Replacements in a minibinder against Shewanella TonB

The target, the energy transducer TonB from Shewanella: MKYVMSAFALLALTACQSTGSSDNPEYAGLTMTDGEMSKAKWRQLERYEPIYPKSDAKNRRVGCATLEYVITPDYQVQNIEVIDASRSSFANAARKSIRKWSWQQVPTGNLQQPIKTRTRFEFCINDGSGNCANEKLLNNSQCSGTDVISVVGTLIRAS

The starting minibinder, 69 residues long: QKGLTRFRDKEDDKFLILLQGYSEEDFKELIEKTGIKSKYTISKEDIEKIIKYFKKNGLSEFLKKIKEE

Predicted structure:
Amino acid sequence: MKYVMSAFALLALTACQSTGSSDNPEYAGLTMTDGEMSKAKWRQLERYEPIYPKSDAKNRRVGCATLEYVITPDYQVQNIEVIDASRSSFANAARKSIRKWSWQQVPTGNLQQPIKTRTRFEFCINDGSGNCANEKLLNNSQCSGTDVISVVGTLIRAS
Amino acid sequence: QKGLTRFRDKEDDKFLILLQGYSEEDFKELIEKTGIKSKYTISKEDIEKIIKYFKKNGLSEFLKKIKEE
């Protein structure tokens, strides 16, 4: 064996692929900051609403999910945990949406250290009666949280 | 943020359409521009009018989703 290449050094550079999407145990003890995402410093973050789960929409299921998550100073979302959920499908939809928010549009420097916060998602099927009005969704929920994203769908039967 | 998802109802050979992110004004415009009779009951012919409306107004990403179903 005249040459043993140090190709293993190149594989060490791929360690970054796992840090942006994994749970980090050192954040388990962070104190939750209520209402963080409602602060003006996040105004450039576009918080796209979850896609309404197809099976739930088809069956007119409504409900909620509250997710807790950690935002790092470089805007990685980690430690996404379900705090409350009326259905796992709503929690899964909410999880996917948090990861797809426009984190790359947020200016650097909004955070000096990781922050833990919560967002509540309210899933509602509009029947035209005002049943999905914001006031109703804010005030009468199974799920906790003051930072609320409404996910309103209108179901139409085509004949 | 606006979207349209179409489901096929196997029992009645009908479609269910989910519209997400639409205000009452958006629904009024949709009805007026497509000629559909009601936002809660539409014909299969009216589905094509709704799809044309979304393509004209730049919602093609969600239209791709309804074709995959």
């Amino acid at each position: 064996m005249k040459y043993v290449m140090s190709a293993f050094a190149l594989l060490a550079l791929t360690a970054c692929q796992s840090t942006g999407s994994s749970d980090n145990p050192e954040y388990a003890g962070l104190t939750m900051t209520d209402g963080e995402m409602s602060k003006a410093k996040w105004r450039q973050l576009e918080r796209y609403e979850p896609i309404y789960p197809k099976s739930d929409a088809k069956n007119r299921r409504v409900g909620c999910a509250t997710l807790e998550y950690v935002i790092t100073p470089d805007y990685q979302v980690q430690n996404i945990e379900v705090i409350d959920a009326s259905r796992s499908s709503f929690a899964n939809a909410a999880r996917k949406s948090i990861r797809k928010w426009s984190w790359q549009q947020v200016p650097t420097g909004n955070l000096q250290q990781p922050i833990k916060t919560r967002t509540r998602f309210e899933f509602c099927i509009n029947d035209g009666s005002g049943n999905c009005a914001n006031e109703k969704l804010l005030n009468n929920s199974q799920c906790s949280g003051t930072d609320v994203i409404s996910v309103v769908g209108t179901l139409i039967r085509a004949s | 943020q606006k979207g349209l998802t179409r489901f096929r109802d196997k029992e009645d050979d009908k479609f269910l359409i989910l519209l997400q992110g639409y205000s009452e004004e958006d629904f009024k415009e949709l009805i007026e521009k497509t000629g559909i009779k009601s936002k809660y009951t539409i014909s299969k012919e009216d589905i094509e009018k709704i799809i044309k409306y979304f393509k004209k107004n730049g919602l093609s990403e969600f239209l791709k989703k309804i074709k995959e179903e």

The site on the target comprised strand residues I125, N126 and V151 to A158, neighbouring loops including Y48 to P53, and helical residues including K54, A57, K58 and K100. Every structure here was predicted, and every verdict on binding was computed from those models, not measured.

1. The first variant changed the binder's F to A at position 7 and L to I at position 16, both in strands. The parent sequence had no reliable pose from which to read contacts. Predicted binding was worse than the parent's. The variant also lacked a dependable pose, leaving the decline unexplained.

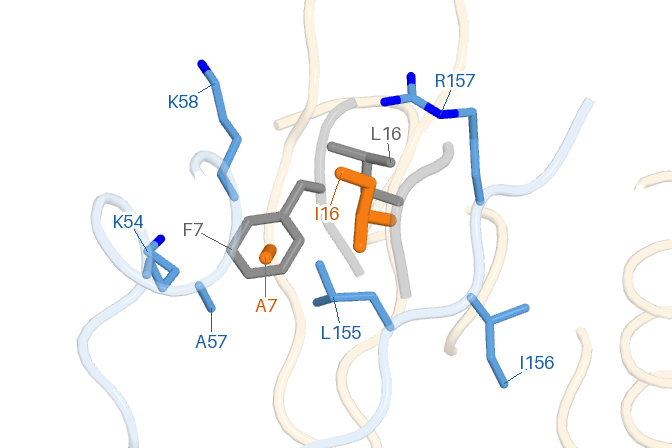
F7A and L16I near target A57 and R157, with old side chains gray, new ones orange and target residues blue. These views use one predicted model apiece and draw its polar contacts as dashes; a bond that most other predictions lack is treated as absent in the text.

2. Next came K to E at loop position 65, whose contacts were likewise unknown. The variant's predicted affinity came out far ahead, and it became the parent sequence. A credible pose emerged, yet E65 made no consistent target contact. Charge reversal may have suited this lysine-rich site from a distance.

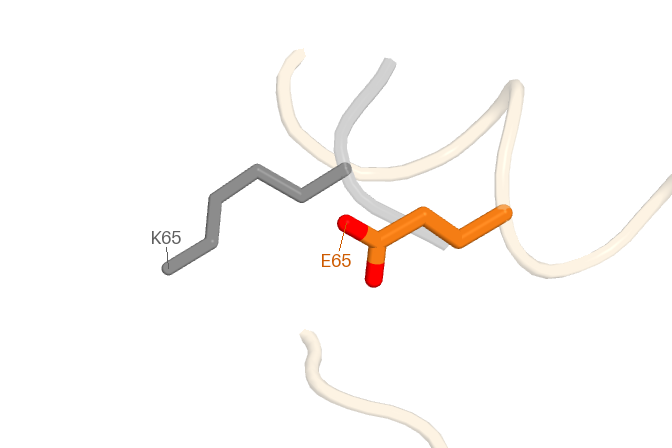
K65E, with no target residue close enough to draw.

3. Q to S at position 20 altered a second-strand residue that hydrogen-bonded to the target's P50 and Y52 backbone and rested against I51. The computed annotation was affinity-reducing. Serine kept only the Y52 bond, probably being too short to span that loop.

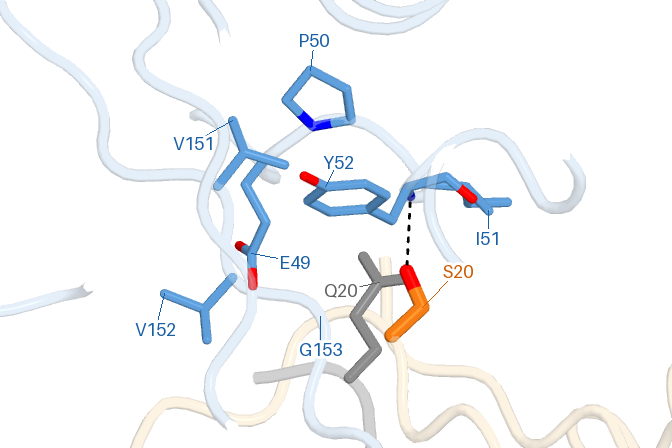
Q20S beside target P50, I51 and Y52.

4. This variant combined L to Y at position 16 with S to R at loop position 23. The leucine lay against target R157; the serine grazed target N126, V152 and T154. Modelled recognition of the target was far poorer. Y16 added target L155 and R23 hydrogen-bonded to target N134, but binder E24 and Y40 lost interactions with N126. That loss may have mattered, though neither replacement could be blamed alone.

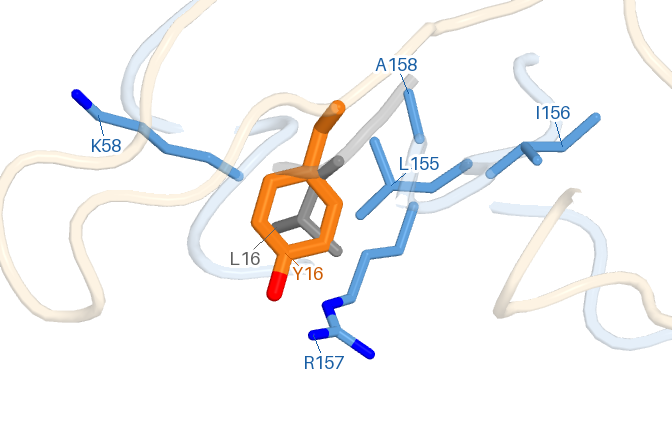
L16Y beside target L155 and R157.

5. Let's talk about E to Q at position 24, in the first helix, where glutamate touched target N126 and G128 and hydrogen-bonded to the G130 backbone. It badly hurt predicted binding. No trustworthy pose remained. Since glutamine is similar in size, the missing negative charge was the likely cause.

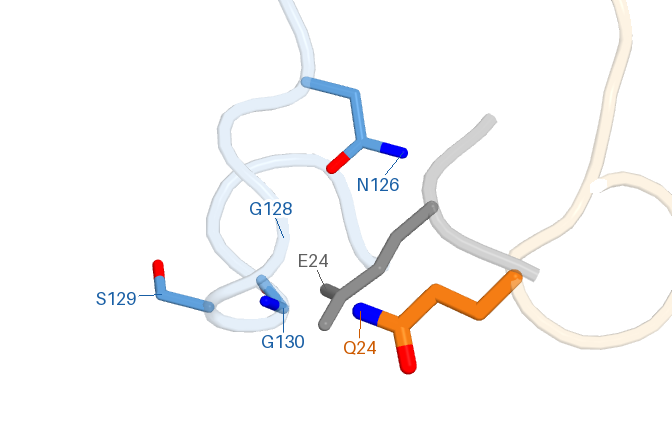
E24Q beside target N126, G128 and G130.

6. L to F at position 18 changed a second-strand residue that sat against target A57, G153 and L155. With this replacement, the binder's hold was predicted to tighten, making this the parent sequence. Phenylalanine kept those neighbours and added target Y52, I125 and T154, apparently filling a largely hydrophobic pocket more completely.

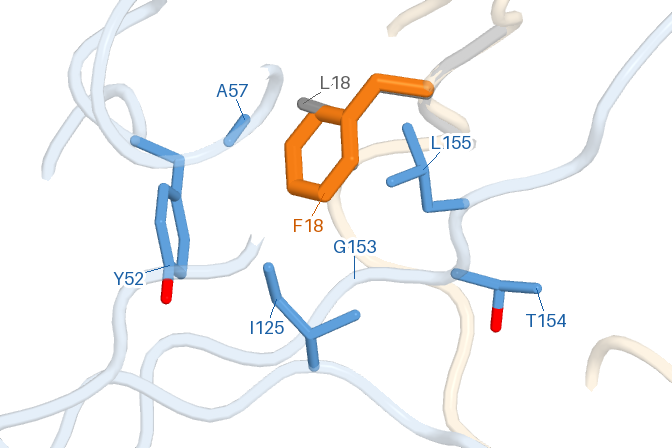
L18F among target Y52, A57, I125 and L155.

7. F to Y at position 7 added a hydroxyl to a ring lying against the target's helical K54, A57 and K58. Predicted binding was much worse than the parent's. Tyrosine kept all three neighbours, while binder T5, I17 and E24 lost contacts. The hydroxyl may have been poorly accommodated, nudging the binder aside.

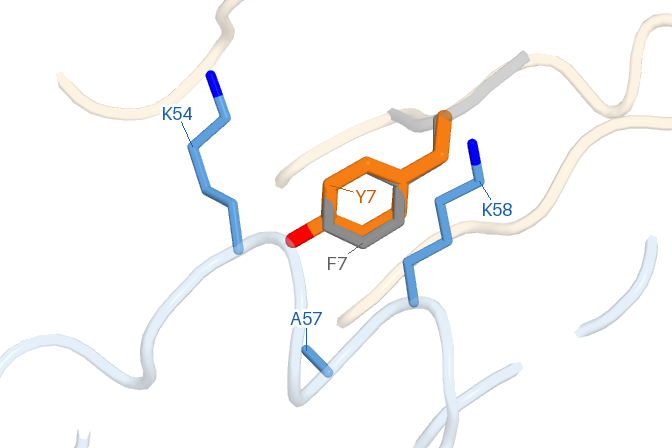
F7Y against target K54, A57 and K58.

8. F to L at position 27 replaced a first-helix ring that covered target T154 and I156. Computed affinity came out far behind. Leucine only brushed target N126 and T154, and binder I17 also lost its side-chain contact with I156. The larger ring probably held this hydrophobic cluster together.

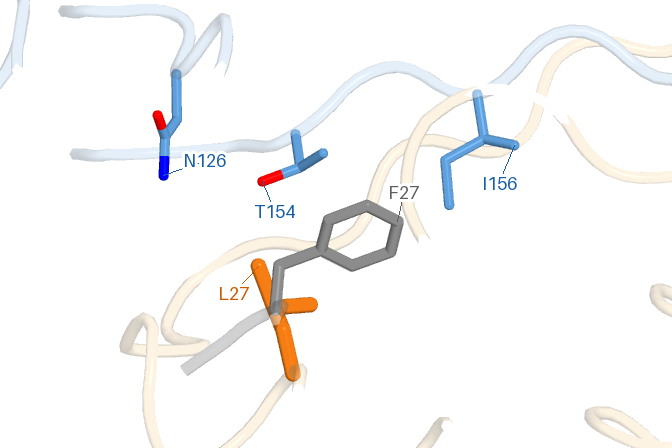
F27L near target T154 and I156.

9. Here D to N at loop position 9 accompanied I to H at strand position 17. The aspartate formed a salt bridge with target R157; the isoleucine met target I156 through both backbone hydrogen bonds and its side chain. The predicted annotation was strongly affinity-reducing. The pose became uncertain. Either removing the charge or putting a polar ring against I156 could have been responsible.

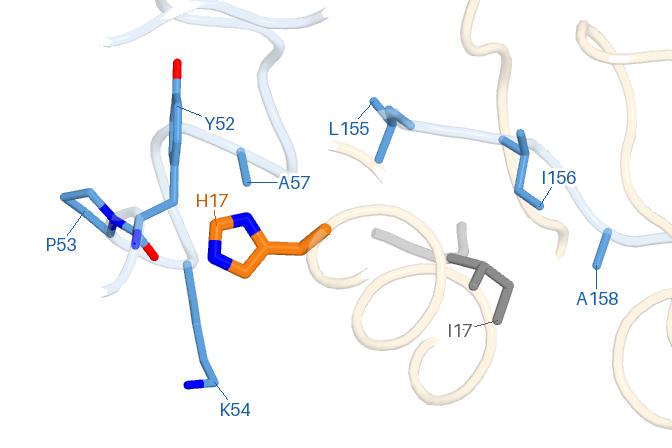
I17H near target L155 and I156, overlaid on the parent's pose.

10. Q to L at position 20 exchanged the amide that bonded to the target's P50 and Y52 backbone for a hydrocarbon. Modelled recognition was much poorer. No convincing pose was found, plausibly because leucine's side chain cannot make hydrogen bonds.

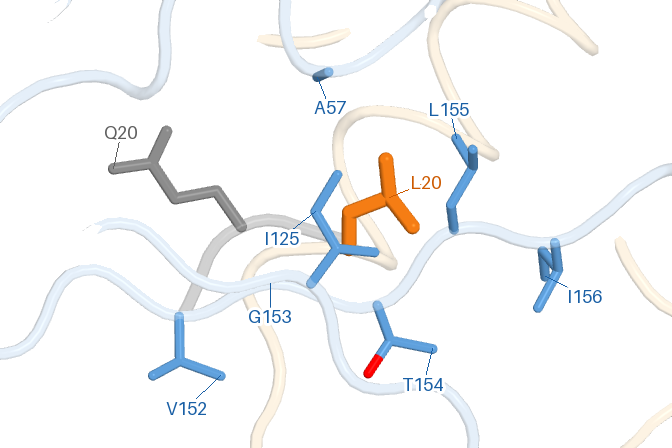
Q20L near target V152 and G153, overlaid on the parent's pose.

11. Consider K to T at position 44, in the second helix, where lysine leaned on the target's terminal S159. It hurt predicted binding. Threonine scarcely reached S159, suggesting that it offered too little hydrocarbon surface.

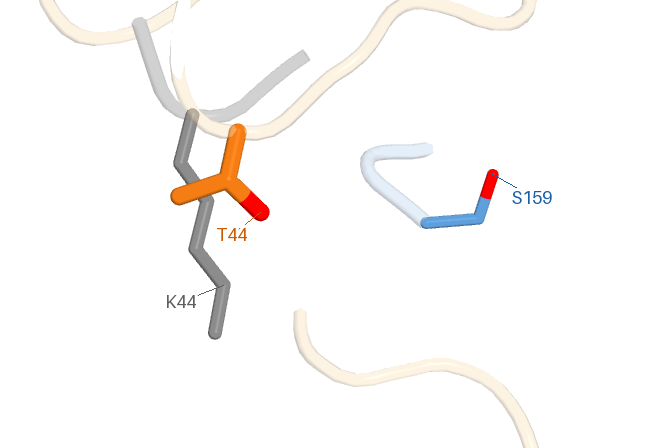
K44T beside target S159.

12. This variant paired E to L at position 24 with E to V at position 61, in the third helix. E24 touched target N126, G128 and G130, whereas E61 had no regular partner. The binder's hold was expected to loosen greatly. L24 only skimmed N126, V61 stayed clear, and binder I17, F27 and Y40 lost contacts. This fitted a need for charge at position 24, although two acids were removed together.

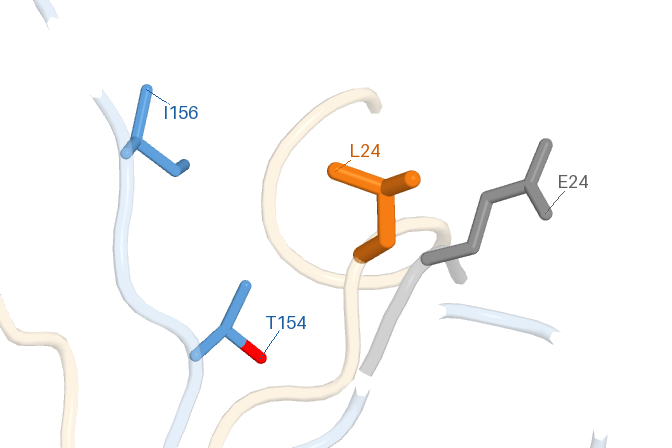
E24L with target T154 and I156.

13. R to K at strand position 8 came with K to I at position 44. The arginine grazed target K58, and the lysine rested on target S159. Predicted binding was better than the parent's, and both replacements were carried forward. Each new residue kept its predecessor's contact. Elsewhere, binder I66 gained target I51 and binder E68 bonded to target K54's backbone, while binder E24 released target G128 and G130. A better-seated tail may have helped, but neither replacement was tested alone.

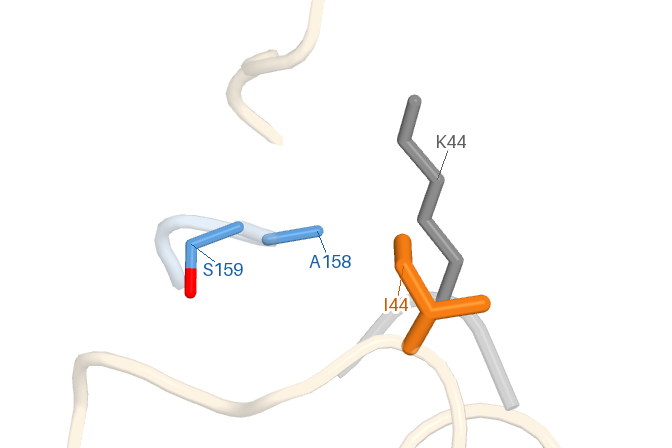
K44I beside target A158 and S159.

14. Q to Y at position 20 again replaced the glutamine that bonded to the target's P50 and Y52 backbone and touched I51 and Y52. Computed affinity came out behind. Tyrosine lay against I51 and Y52 but made neither hydrogen bond. As with serine and leucine, the missing feature seemed to be a well-placed amide.

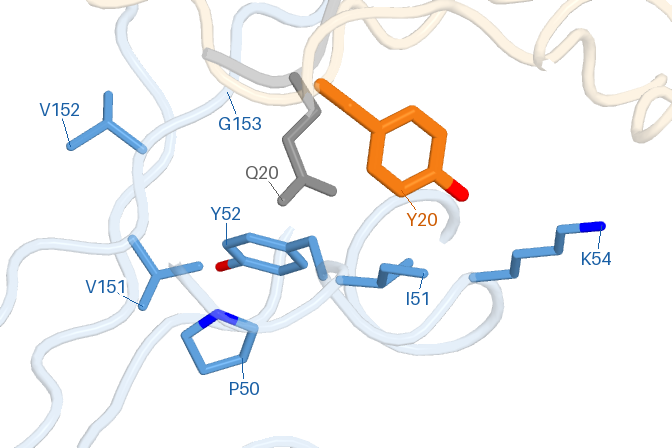
Q20Y beside target P50, I51 and Y52.

15. F to L at strand position 15 was combined with I to L at loop position 42. F15 paired backbones with target A158 and lay against it; I42 touched target I156 and paired with R157 and S159. The computed annotation was sharply affinity-reducing. L15 kept only its backbone pairing, L42 lost the R157 pairing, and binder Y22 lost its bonds to target T154. Together, the replacements probably disturbed the backbone hydrogen-bond network.

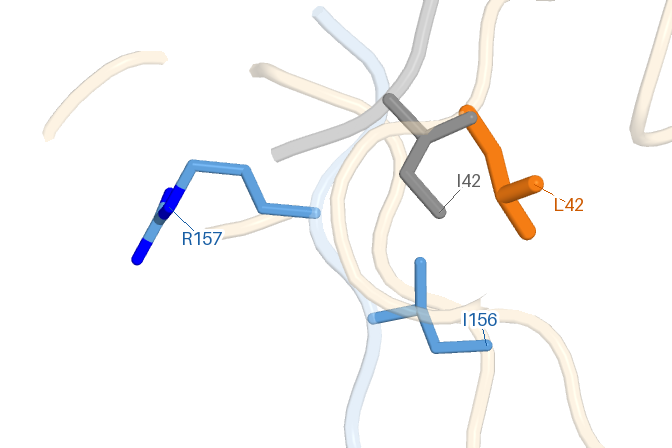
I42L beside target I156 and R157.

16. L to F at position 16 was joined by E to A at position 68, in the tail. L16 rested on target R157; E68 touched target I51 and K54 and bonded to K54's backbone. Predicted recognition was poorer. F16 added target L155, but A68 hardly met K54, and binder E69 lost its salt bridge with target K100. The tail's losses may have outweighed the extra packing, though the ring could also have been unfavorable.

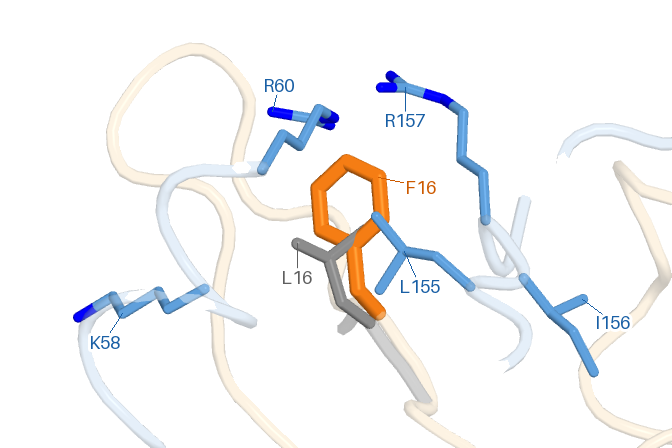
L16F beside target L155 and R157.

The best design was variant 13, carrying K65E, L18F, R8K and K44I. It had a confidently modelled interface and far better predicted binding than the start.

Its sequence: QKGLTRFKDKEDDKFLIFLQGYSEEDFKELIEKTGIKSKYTISIEDIEKIIKYFKKNGLSEFLKEIKEE

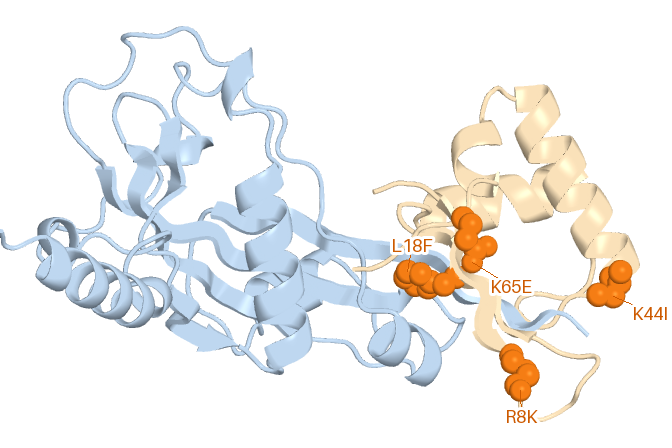
The final complex, with the target pale blue, the binder pale orange and side chains differing from the start as orange spheres.

The predictions favored a binder that paired its backbone with target V152 to S159, through positions 15, 17, 19, 21, 22, 40 and 42. Around that framework, they favored phenylalanine at 18 in the pocket by target Y52 and L155, at 7 against the target helix, and at 27 over target T154 and I156. Position 20 did best as glutamine, bonding to the target's P50 and Y52 backbone, and glutamate was preferred at 24 and 65.

Evidence from paired replacements more tentatively supported binder D9 facing target R157, an acidic tail near target K54 and K100, and keeping binder F15, L16, I17, I42 and I44. The models argued against neutralizing position 24, adding a hydroxyl at 7, shrinking 27, placing threonine at 44 or giving up the amide at 20.